The site on this target, a flavin reductase like domain-containing protein from Actinomycetota, posed a problem of mixed chemistry. A helical face with small side chains lay alongside a strand bearing valines and histidines, and the surrounding loops carried both positive and negative charges. A binder had to cover the nonpolar parts while satisfying the polar groups between them. The structures and outcomes described here came from structure prediction, and binding was never measured.

Target sequence: MSDAAESPTNPQYFRKVFGHLPTGVVVVTGRSLDNELVGVTIGSFASISLDPPLAGFFIGRASRSWSLMAARGKFCANVLAASQTELCWRFAKDATAGTDGSDGSVGSRFDGLEVGVSANGSPVLPDVVATIDCDVHAVHSFGDHDLVVGSVTALRTLQTDVPAMVFVQGKTGDARIIL

Starting binder, a 126-residue nanobody: EVQLVESGGGLVQAGDSLRLSCTASGRLGSFSFFAWFRQAPGKEREFVSVIDWRNGVTDYADSVRGRFSISADSAKNTVYLQMNSLKPEDTAVYYCAVIEFPPGADAGSPGRYEHWGQGTQVTVSS

Backbone model:
Amino acid sequence: MSDAAESPTNPQYFRKVFGHLPTGVVVVTGRSLDNELVGVTIGSFASISLDPPLAGFFIGRASRSWSLMAARGKFCANVLAASQTELCWRFAKDATAGTDGSDGSVGSRFDGLEVGVSANGSPVLPDVVATIDCDVHAVHSFGDHDLVVGSVTALRTLQTDVPAMVFVQGKTGDARIIL
Amino acid sequence: EVQLVESGGGLVQAGDSLRLSCTASGRLGSFSFFAWFRQAPGKEREFVSVIDWRNGVTDYADSVRGRFSISADSAKNTVYLQMNSLKPEDTAVYYCAVIEFPPGADAGSPGRYEHWGQGTQVTVSS
């Protein structure tokens, strides 16, 4: 039986239904103008075009991490391995006050990580499956989200025998090839 | 075309506060970063602060973080810079500038900006 709870205008129901659609998981990383490391977990990252080489993702309008790296105009998408559930959730949360009551910064989410540097200067998370470096090409507004389109300037596969992360029904899992 | 007018500069003593305003007129894109830069005599123009016009997210140069605060009033097309605990080294001409989002890495680089205010002098006596 359908009722108001099963309406596209009910955000809980909307997310529940879309939760059945599996996604990949990337962490989009970059630097603020003051060189602070920033990152945000994205489930909507996709290739867009081969010629020119474009990729993109959707991001909430109010994202602090995206605003900070958007001011610099470039980013790296880090494709997470299935084993990297902690990184998935670490970058899904906004930076908040520290454990001693001090204000947290977006850069604190990188504490304790062996962070590399991509060809465009963006942070690279350890042991990720692949990286995709982009210059921001365009941003288009759609409701409460923006579509970010990036020109792909470099990309690499870093691991070939490690299952990539899948996100479905609010949970992380792995992507295994079935022949 | 966008025109920017700064105001609020002046002569103050070390430790004082001052608030600068920058009012924009003309067409202003919804995807804009507003920035404050400053230029001391004989020095290059340097980044001070930026605000994402759409959502109010701010960033600051390390030299002013914790002392300066940038804000916006979109109804008045105005950006403010609240400068607290002023030091003699804050003496400079302060400029506001706007760049349409996405600005690339250039939102902190003065060479990327084509729309500047005339500047307002801030002098902090020791």
């Amino acid at each position: 039986m359908s009722d108001a709870a099963e309406s596209p205008t009910n955000p809980q129901y909307f997310r529940k239904v879309f939760g059945h659609l599996p996604t990949g998981v990337v962490v989009v990383t970059g630097r603020s103008l003051d060189n602070e490391l920033v990152g945000v977990t994205i489930g909507s990252f996709a290739s867009i075009s081969l010629d020119p080489p474009l990729a993109g993702f959707f991001i909430g309008r109010a994202s602090r991490s995206w605003s900070l790296m958007a001011a610099r105009g470039k980013f790296c998408a880090n494709v997470l391995a299935a084993s990297q559930t902690e990184l998935c959730w670490r970058f899904a949360k906004d930076a908040t006050a520290g454990t001693d009551g001090s204000d947290g910064s977006v850069g604190s989410r990188f504490d304790g990580l062996e962070v590399g540097v991509s060809a465009n200067g963006s942070p690279v998370l350890p042991d990720v499956v692949a990286t995709i470096d982009c210059d921001v090409h365009a941003v288009h507004s759609f409701g409460d989200h923006d579509l970010v389109v990036g020109s792909v300037t470099a990309l690499r596969t870093l691991q070939t025998d490690v299952p990539a992360m899948v996100f479905v029904q609010g949970k992380t899992g792995d992507a295994r090839i079935i022949l | 075309e966008v025109q920017l007018v700064e105001s609020g500069g002046g002569l103050v003593q070390a430790g004082d506060s001052l608030r600068l305003s920058c009012t924009a007129s003309g067409r202003l894109g919804s995807f804009s970063f507003f920035a404050w830069f400053r230029q001391a005599p004989g020095k290059e123009r340097e980044f001070v602060s930026v605000i994402d016009w759409r959502n109010g997210v701010t960033d600051y140069a390390d030299s002013v973080r914790g002392r300066f605060s940038i804000s916006a009033d979109s109804a008045k097309n105005t950006v403010y810079l609240q400068m607290n605990s002023l030091k003699p080294e804050d003496t400079a001409v302060y400029y506001c500038a706007v760049i349409e989002f996405p600005p690339g890495a250039d939102a902190g680089s003065p060479g990327r900006y084509e729309h500047w205010g005339q500047g307002t002098q801030v002098t902090v006596s020791s």

Residues were numbered sequentially along each chain, without an antibody numbering scheme. All mutations were in the binder, and each mutant was built from and compared with the running best, initially the starting design.

## Mutant 1: positions 33 and 101

Phe33→Leu in CDR1 and Phe101→Tyr in CDR3 made predicted binding much weaker. Phe33 had rested on the target's helical Ala70 and Ala71, and Phe101 on its strand residue Val139. The mutant could not be placed reliably on the target. Losing one ring or adding a hydroxyl to the other may have spoiled these nonpolar contacts.

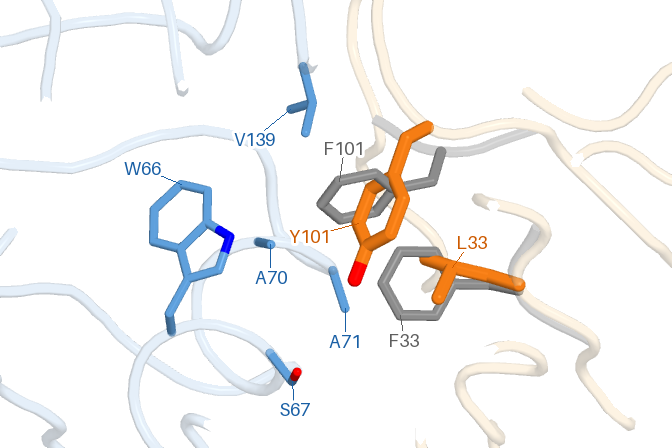
Phe33→Leu and Phe101→Tyr, with old side chains in gray, new ones in orange and target residues, including Ala70, Ala71 and Val139, in blue. Throughout, dashed lines are the polar contacts of just the one model drawn; the text goes by what most predictions agree on, which may be fewer bonds.

## Mutant 2: positions 54, 55 and 59

With Arg54→Gln, Asn55→Asp and Asp59→Thr, all in CDR2, predicted affinity fell sharply. Arg54 had formed a salt bridge with target Asp146, Asn55 had hydrogen-bonded to target Ser67 and the Arg61 backbone, and Asp59 to target Ser32. No dependable complex emerged. Aspartate lacks asparagine's hydrogen-bond donor, which was one possible cause among several.

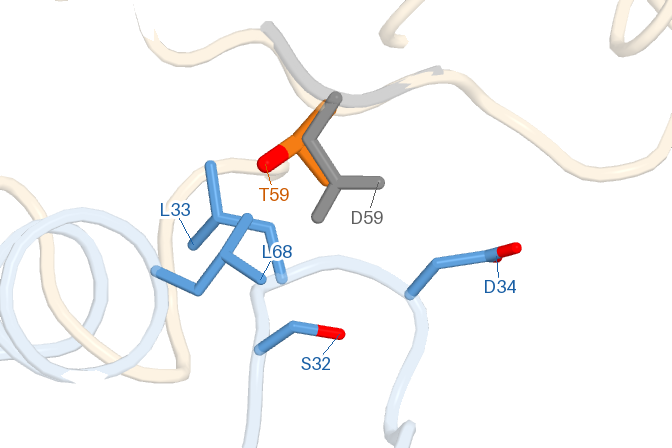
Asp59→Thr, overlaid on the earlier pose, near target Ser32, Leu33, Asp34 and Leu68.

## Mutant 3: positions 52 and 55

The CDR2 pair Asp52→Ser and Asn55→Leu was far inferior by the score. Both original residues had hydrogen-bonded to Ser67 on the target helix, and the mutant's position was uncertain. Serine has less reach than aspartate, and a leucine side chain cannot hydrogen-bond, so the pair probably dismantled a polar anchor.

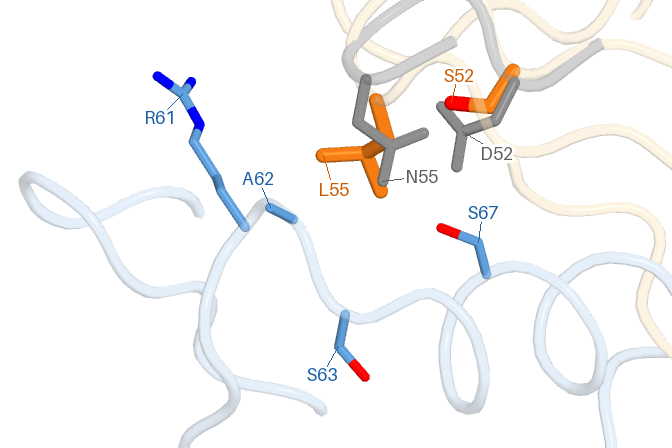
Asp52→Ser and Asn55→Leu, overlaid on the earlier pose, beside target Arg61 and Ser67.

## Mutant 4: positions 54 and 101

After Arg54→Thr and Phe101→Trp, the modelled interface deteriorated severely, leaving no trustworthy arrangement of the chains. Threonine could not keep the salt bridge to target Asp146, and tryptophan may have been too bulky where Phe101 had met target Val139. The two effects could not be separated.

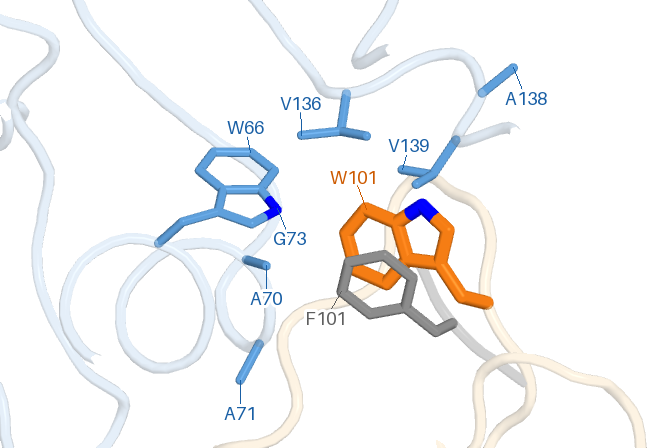
Phe101→Trp among target Ala70, Ala71, Val136 and Val139.

## Mutant 5: positions 31, 33 and 103

Phe31→Val and Phe33→Tyr in CDR1, with Pro103→Thr in CDR3, raised predicted affinity, and this mutant became the running best. Tyr33 kept a ring against target Ala71 and added hydrogen bonds to the backbone of target Ser67 and Ala71. Val31 gave up phenylalanine's contacts with target Val139 and Ser141, while Thr103 grazed target Val136 where proline had made no lasting contact. Binder Asp59 also came near the like-charged target Asp34. The tyrosine hydroxyl was a plausible source of the gain, but it was not tested alone.

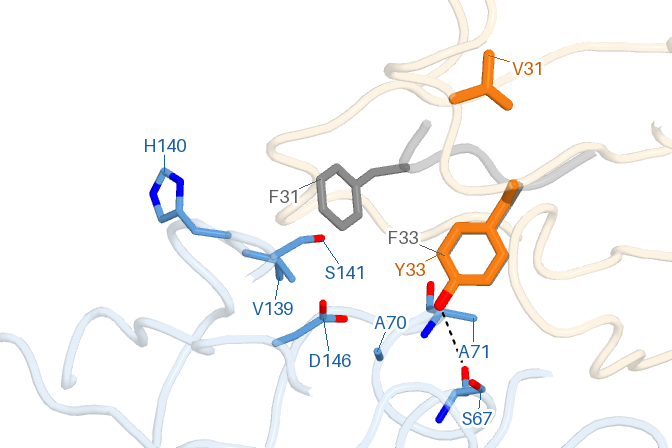
Phe31→Val and Phe33→Tyr with target Ser67, Ala70, Ala71, Val139 and Ser141.

## Mutant 6: positions 105, 107 and 108

Ala105→Val, Ala107→Val and Gly108→Leu in CDR3 greatly weakened predicted binding. Ala107 had sat against target Ala71 with a backbone hydrogen bond, while Ala105 had brushed target residues 71 to 73 and Gly108 target Leu33. The mutant found no settled position, perhaps because larger side chains crowded a loop lying close to the helix.

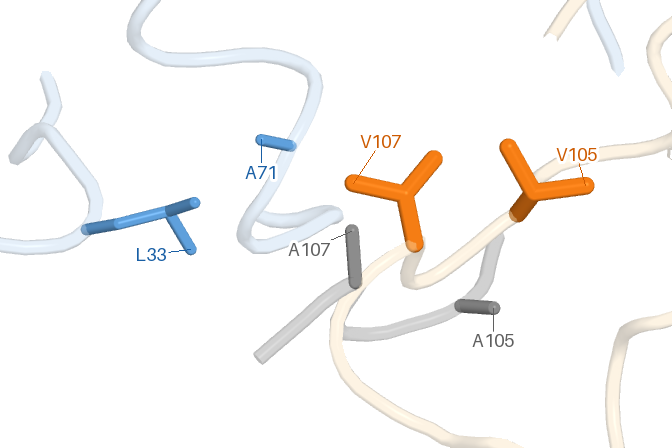
Ala105→Val and Ala107→Val near target Leu33 and Ala71.

## Mutant 7: positions 54 and 114

Arg54→Ser in CDR2 and Glu114→Val in CDR3 improved the modelled interface, and both were carried forward. Arg54 had bonded to target Asp146 and Ser141, but had also lain near the positive target Arg61, which Ser54 only skimmed. Position 114 had no persistent target contact before or after.

The binder also shifted. Val31 gained contact with target Val139, Tyr33 with target Ala70, and framework Phe47 with target Asp34, while Tyr33 lost its hydrogen bonds to the target backbone and Asp59 lost one to target Leu33. Relief of charge repulsion may have helped, although glutamine and threonine had also removed that charge in mutants that fared badly with other accompanying mutations.

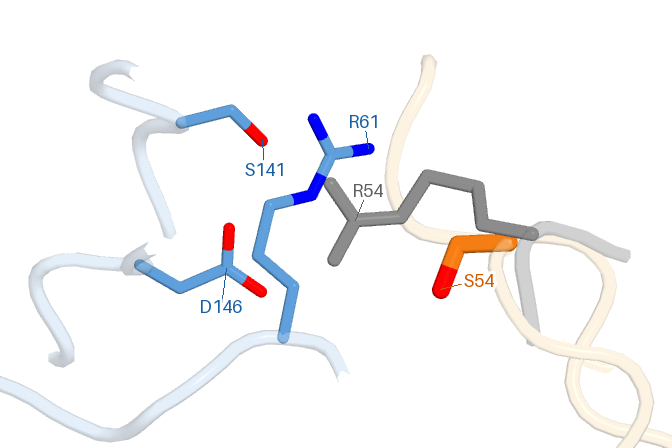
Arg54→Ser beside target Arg61, Ser141 and Asp146.

## Mutant 8: positions 100 and 105

Predicted affinity dropped steeply with Glu100→Gln and Ala105→Pro in CDR3, and the binding geometry became unreliable. Neither original residue had a steady hold on the target, so contacts did not explain the loss. Proline restricts the backbone and might have altered the loop's shape.

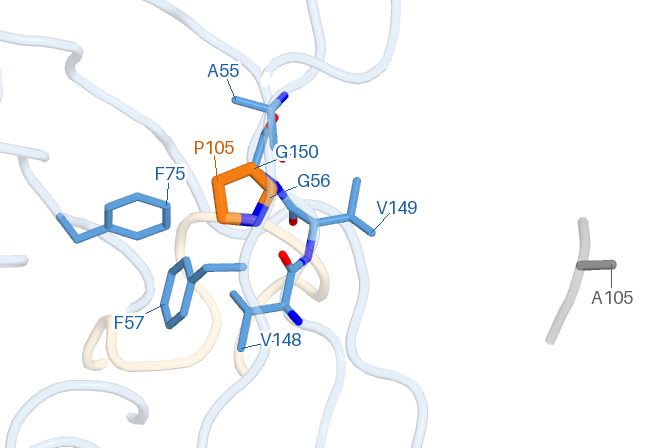
Ala105→Pro, overlaid on the earlier pose, with target Phe57, Phe75 and Val148.

## Mutant 9: positions 32 and 57

Ser32→Ala in CDR1 and Val57→Ile in CDR2 gave stronger predicted binding and a new running best. Ile57 preserved valine's contacts with target Arg64 and Ser67 and also reached target Thr99. Position 32 stayed out of regular contact. Isoleucine's extra carbon probably filled space beside the helix, though an indirect contribution from Ala32 remained possible.

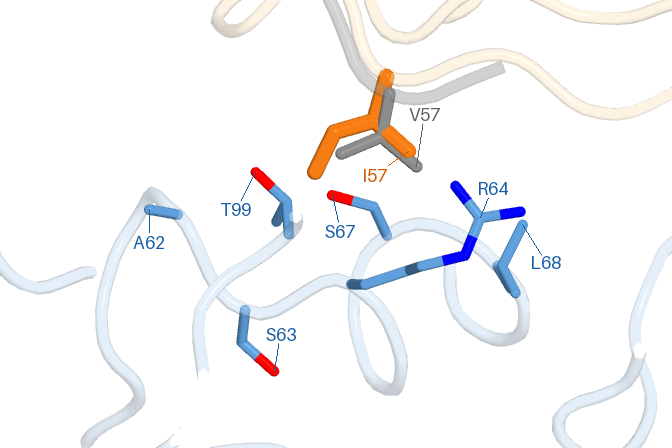
Val57→Ile against target Arg64, Ser67 and Thr99.

## Mutant 10: positions 108 and 113

Gly108→Leu with Tyr113→Thr, both in CDR3, was inferior by the score. Neither position engaged the target consistently in either form. Between them, however, binder Pro110 lost its contact with target His137, and Gly111 lost its backbone hydrogen bond to that residue. The mutations seemed to act indirectly, by disturbing how the loop met the strand.

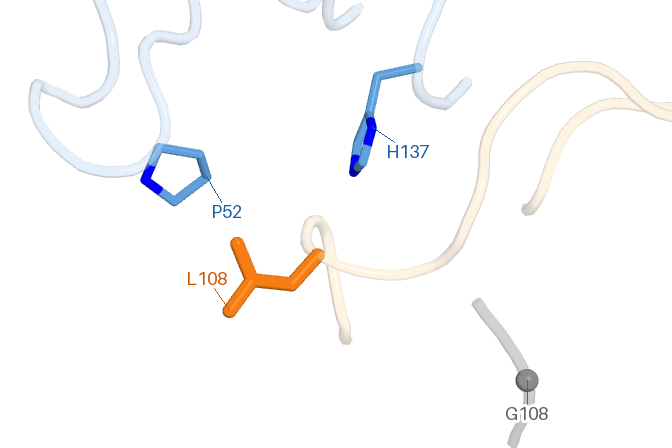
Gly108→Leu, with the earlier binder overlaid on the new pose, and target Pro52 and His137.

## Mutant 11: positions 53 and 102

Trp53→Leu in CDR2 and Pro102→Ala in CDR3 lowered predicted affinity. Pro102 had lightly touched target residues 137 to 139, and alanine, which has the backbone NH that proline lacks, formed a backbone hydrogen bond with target Val139. Position 53 made no regular contact in either form, but binder Ile99 lost target Ala71. The new bond may have been outweighed by poorer packing or a looser loop.

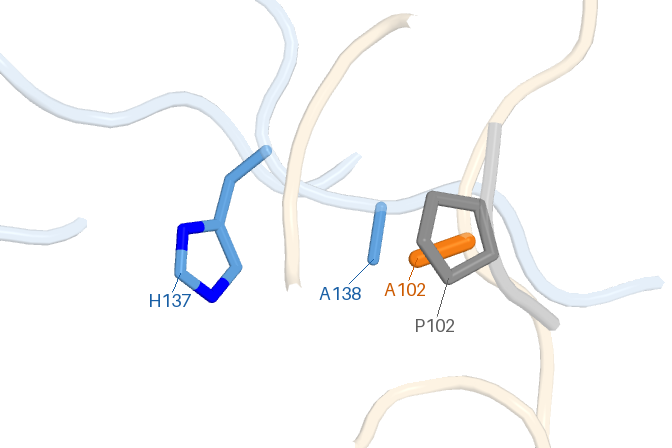
Pro102→Ala beside target His137 and Ala138.

## Mutant 12: positions 102, 105 and 106

The CDR3 combination Pro102→Ala, Ala105→Pro and Asp106→Asn made the modelled interface deteriorate drastically, with no credible placement of the binder. Of the original residues, only Pro102 had contacted the target, and faintly. Moving a proline along the loop could have reshaped it, and Ala105→Pro had also been part of the heavy loss in mutant 8.

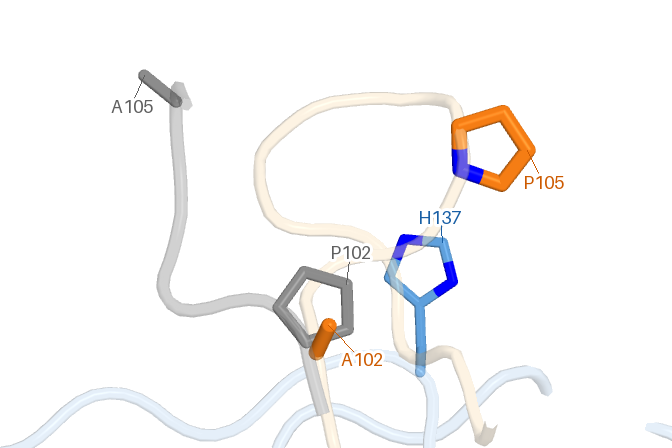
Pro102→Ala and Ala105→Pro, overlaid on the earlier pose, with target His137.

## Mutant 13: positions 102 and 107

Predicted binding was far weaker with Pro102→Ala and Ala107→Thr in CDR3, and the complex was poorly defined. Ala107 no longer had a stable target contact in the running best, so lost contacts offered little explanation. Since Ala102 had allowed a defined complex in mutant 11, suspicion fell on the branched threonine, which echoed the valine in mutant 6.

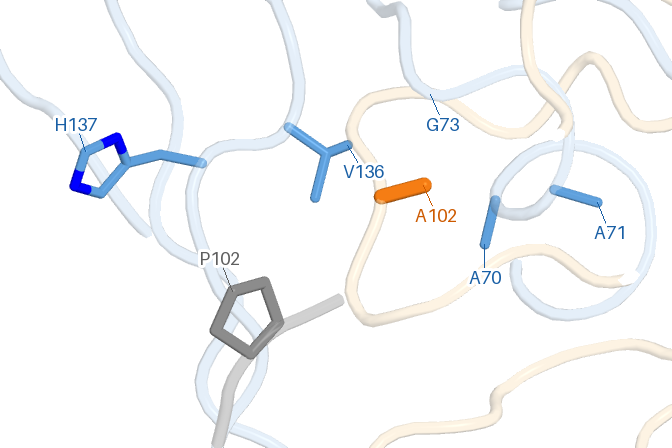
Pro102→Ala, overlaid on the earlier pose, near target Ala70, Ala71, Val136 and His137.

## Mutant 14: positions 33 and 99

Tyr33→Leu in CDR1 and Ile99→Val in CDR3 caused a large fall in predicted affinity. Tyr33 had covered target Ala70 and Ala71, and Ile99 had spanned target Leu33 and Ala71. The mutant could not be docked with confidence. Shrinking both side chains probably left this nonpolar patch underfilled.

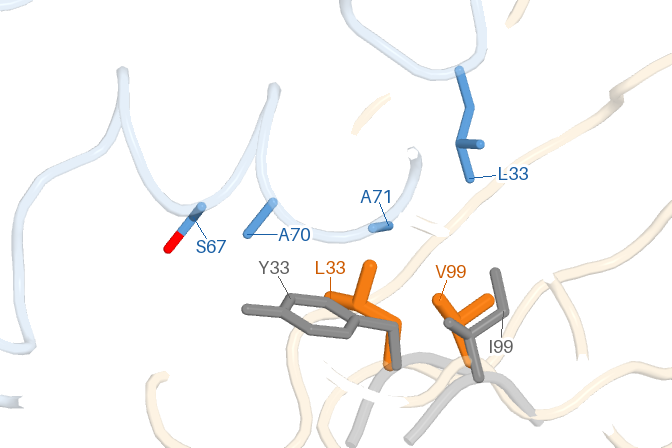
Tyr33→Leu and Ile99→Val, overlaid on the earlier pose, facing target Leu33, Ala70 and Ala71.

## Mutant 15: positions 33 and 111

Tyr33→Val together with Gly111→Lys proved far inferior by the score, and the binder's orientation was unresolved. Valine removed the ring over target Ala70 and Ala71. In CDR3, lysine replaced a glycine whose backbone had bonded to target His137, possibly hindering that close approach. Either change could have been responsible.

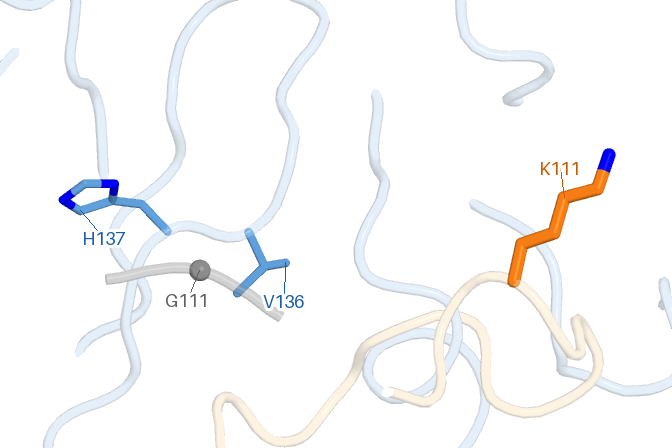
Gly111→Lys, overlaid on the earlier pose, next to target Val136 and His137.

## Mutant 16: positions 35 and 57

Ala35→Val in CDR1 and Ile57→Glu in CDR2 sharply weakened predicted binding. Ala35 had just reached target Leu33, while Ile57 had nestled against target Arg64, Ser67 and Thr99. No convincing complex remained. Despite the nearby arginine, a carboxylate may have been a poor substitute for nonpolar packing.

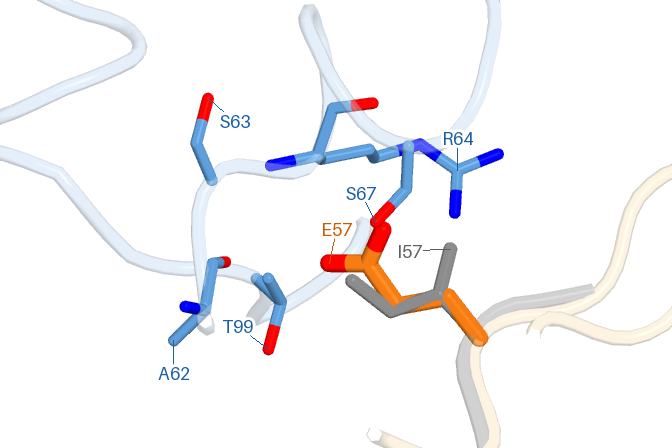
Ile57→Glu, overlaid on the earlier pose, by target Arg64, Ser67 and Thr99.

## Mutant 17: positions 31, 57 and 111

With Val31→Leu, Ile57→Val and Gly111→Glu, the modelled interface deteriorated badly and its geometry was in doubt. Val31 had contacted target Val139, Ile57 the target helix and Thr99, and Gly111 the backbone of target His137. Earlier designs had accommodated both Val57 and the larger Phe31, making the loss of glycine the likeliest, though unproven, cause.

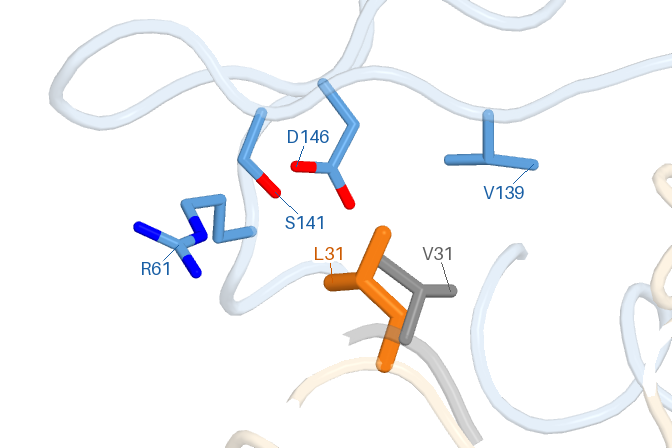
Val31→Leu, overlaid on the earlier pose, near target Val139, Ser141 and Asp146.

## Mutant 18: positions 35, 57 and 104

Predicted affinity fell with Ala35→Val, Ile57→Phe and Gly104→Val. Val35 and Val104 turned glancing contacts with target Leu33 and His140, respectively, into firmer ones. Phe57 kept target Arg64 and Ser67 but exchanged Thr99 for Ala62 and Ser63. The contacts did not clearly explain the decline, though the added bulk may have strained the fit. Because Val35 allowed a defined complex here, Glu57 looked the more probable cause of the loss in mutant 16.

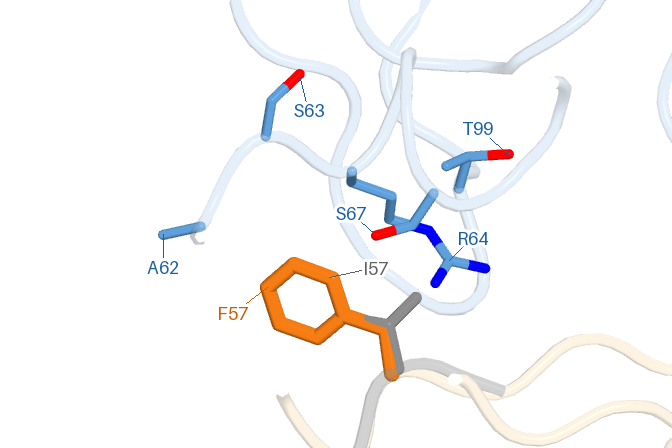
Ile57→Phe among target Ala62, Ser63, Arg64, Ser67 and Thr99.

## The final design

Mutant 9 was the best overall, with a confidently modelled interface and much stronger predicted binding than the start. It carried Phe31→Val, Ser32→Ala, Phe33→Tyr, Arg54→Ser, Val57→Ile, Pro103→Thr and Glu114→Val.

Final sequence: EVQLVESGGGLVQAGDSLRLSCTASGRLGSVAYFAWFRQAPGKEREFVSVIDWSNGITDYADSVRGRFSISADSAKNTVYLQMNSLKPEDTAVYYCAVIEFPTGADAGSPGRYVHWGQGTQVTVSS

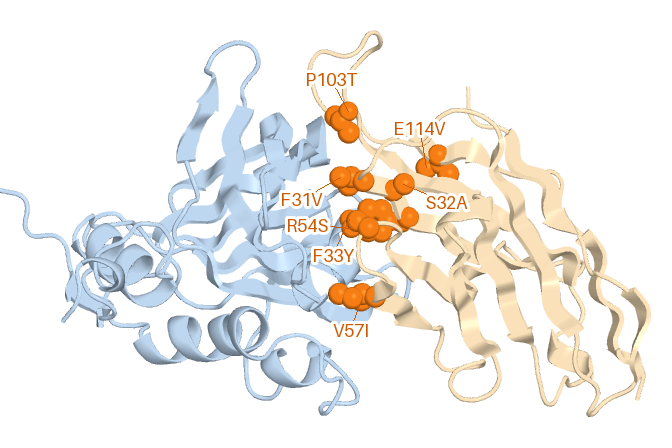
The final complex, with the target in pale blue, the binder in pale orange and side chains that differ from the start as orange spheres.

## What the predictions favored

Because mutations came in groups, these preferences were inferences. On the target helix, the predictions favored an aromatic ring at binder position 33 over Ala70 and Ala71, with tyrosine in the best design. Binder Asp52 and Asn55 supplied hydrogen bonds to target Ser67, and the branched, nonpolar Ile57 fitted against target Arg64 and Thr99. Binder Phe47, Val50 and Ile99 provided nonpolar cover for target Leu33.

Along the target strand, binder Val31 and Phe101 met Val139, with Phe101 also reaching the helix. Binder Pro110 and Gly111 held target His137, while binder Arg112 hydrogen-bonded to the backbone of target Ala71 and Arg72. A small, neutral serine was acceptable at binder position 54 near target Arg61, even without the salt bridge.

The predictions argued against aliphatic replacements at binder position 33, disruption of the polar pair at 52 and 55, charge or a ring at 57, and larger rings at 101. In CDR3 they favored keeping Pro102 and the small residues at 104, 105, 107, 108 and 111, even where these made little contact with the target.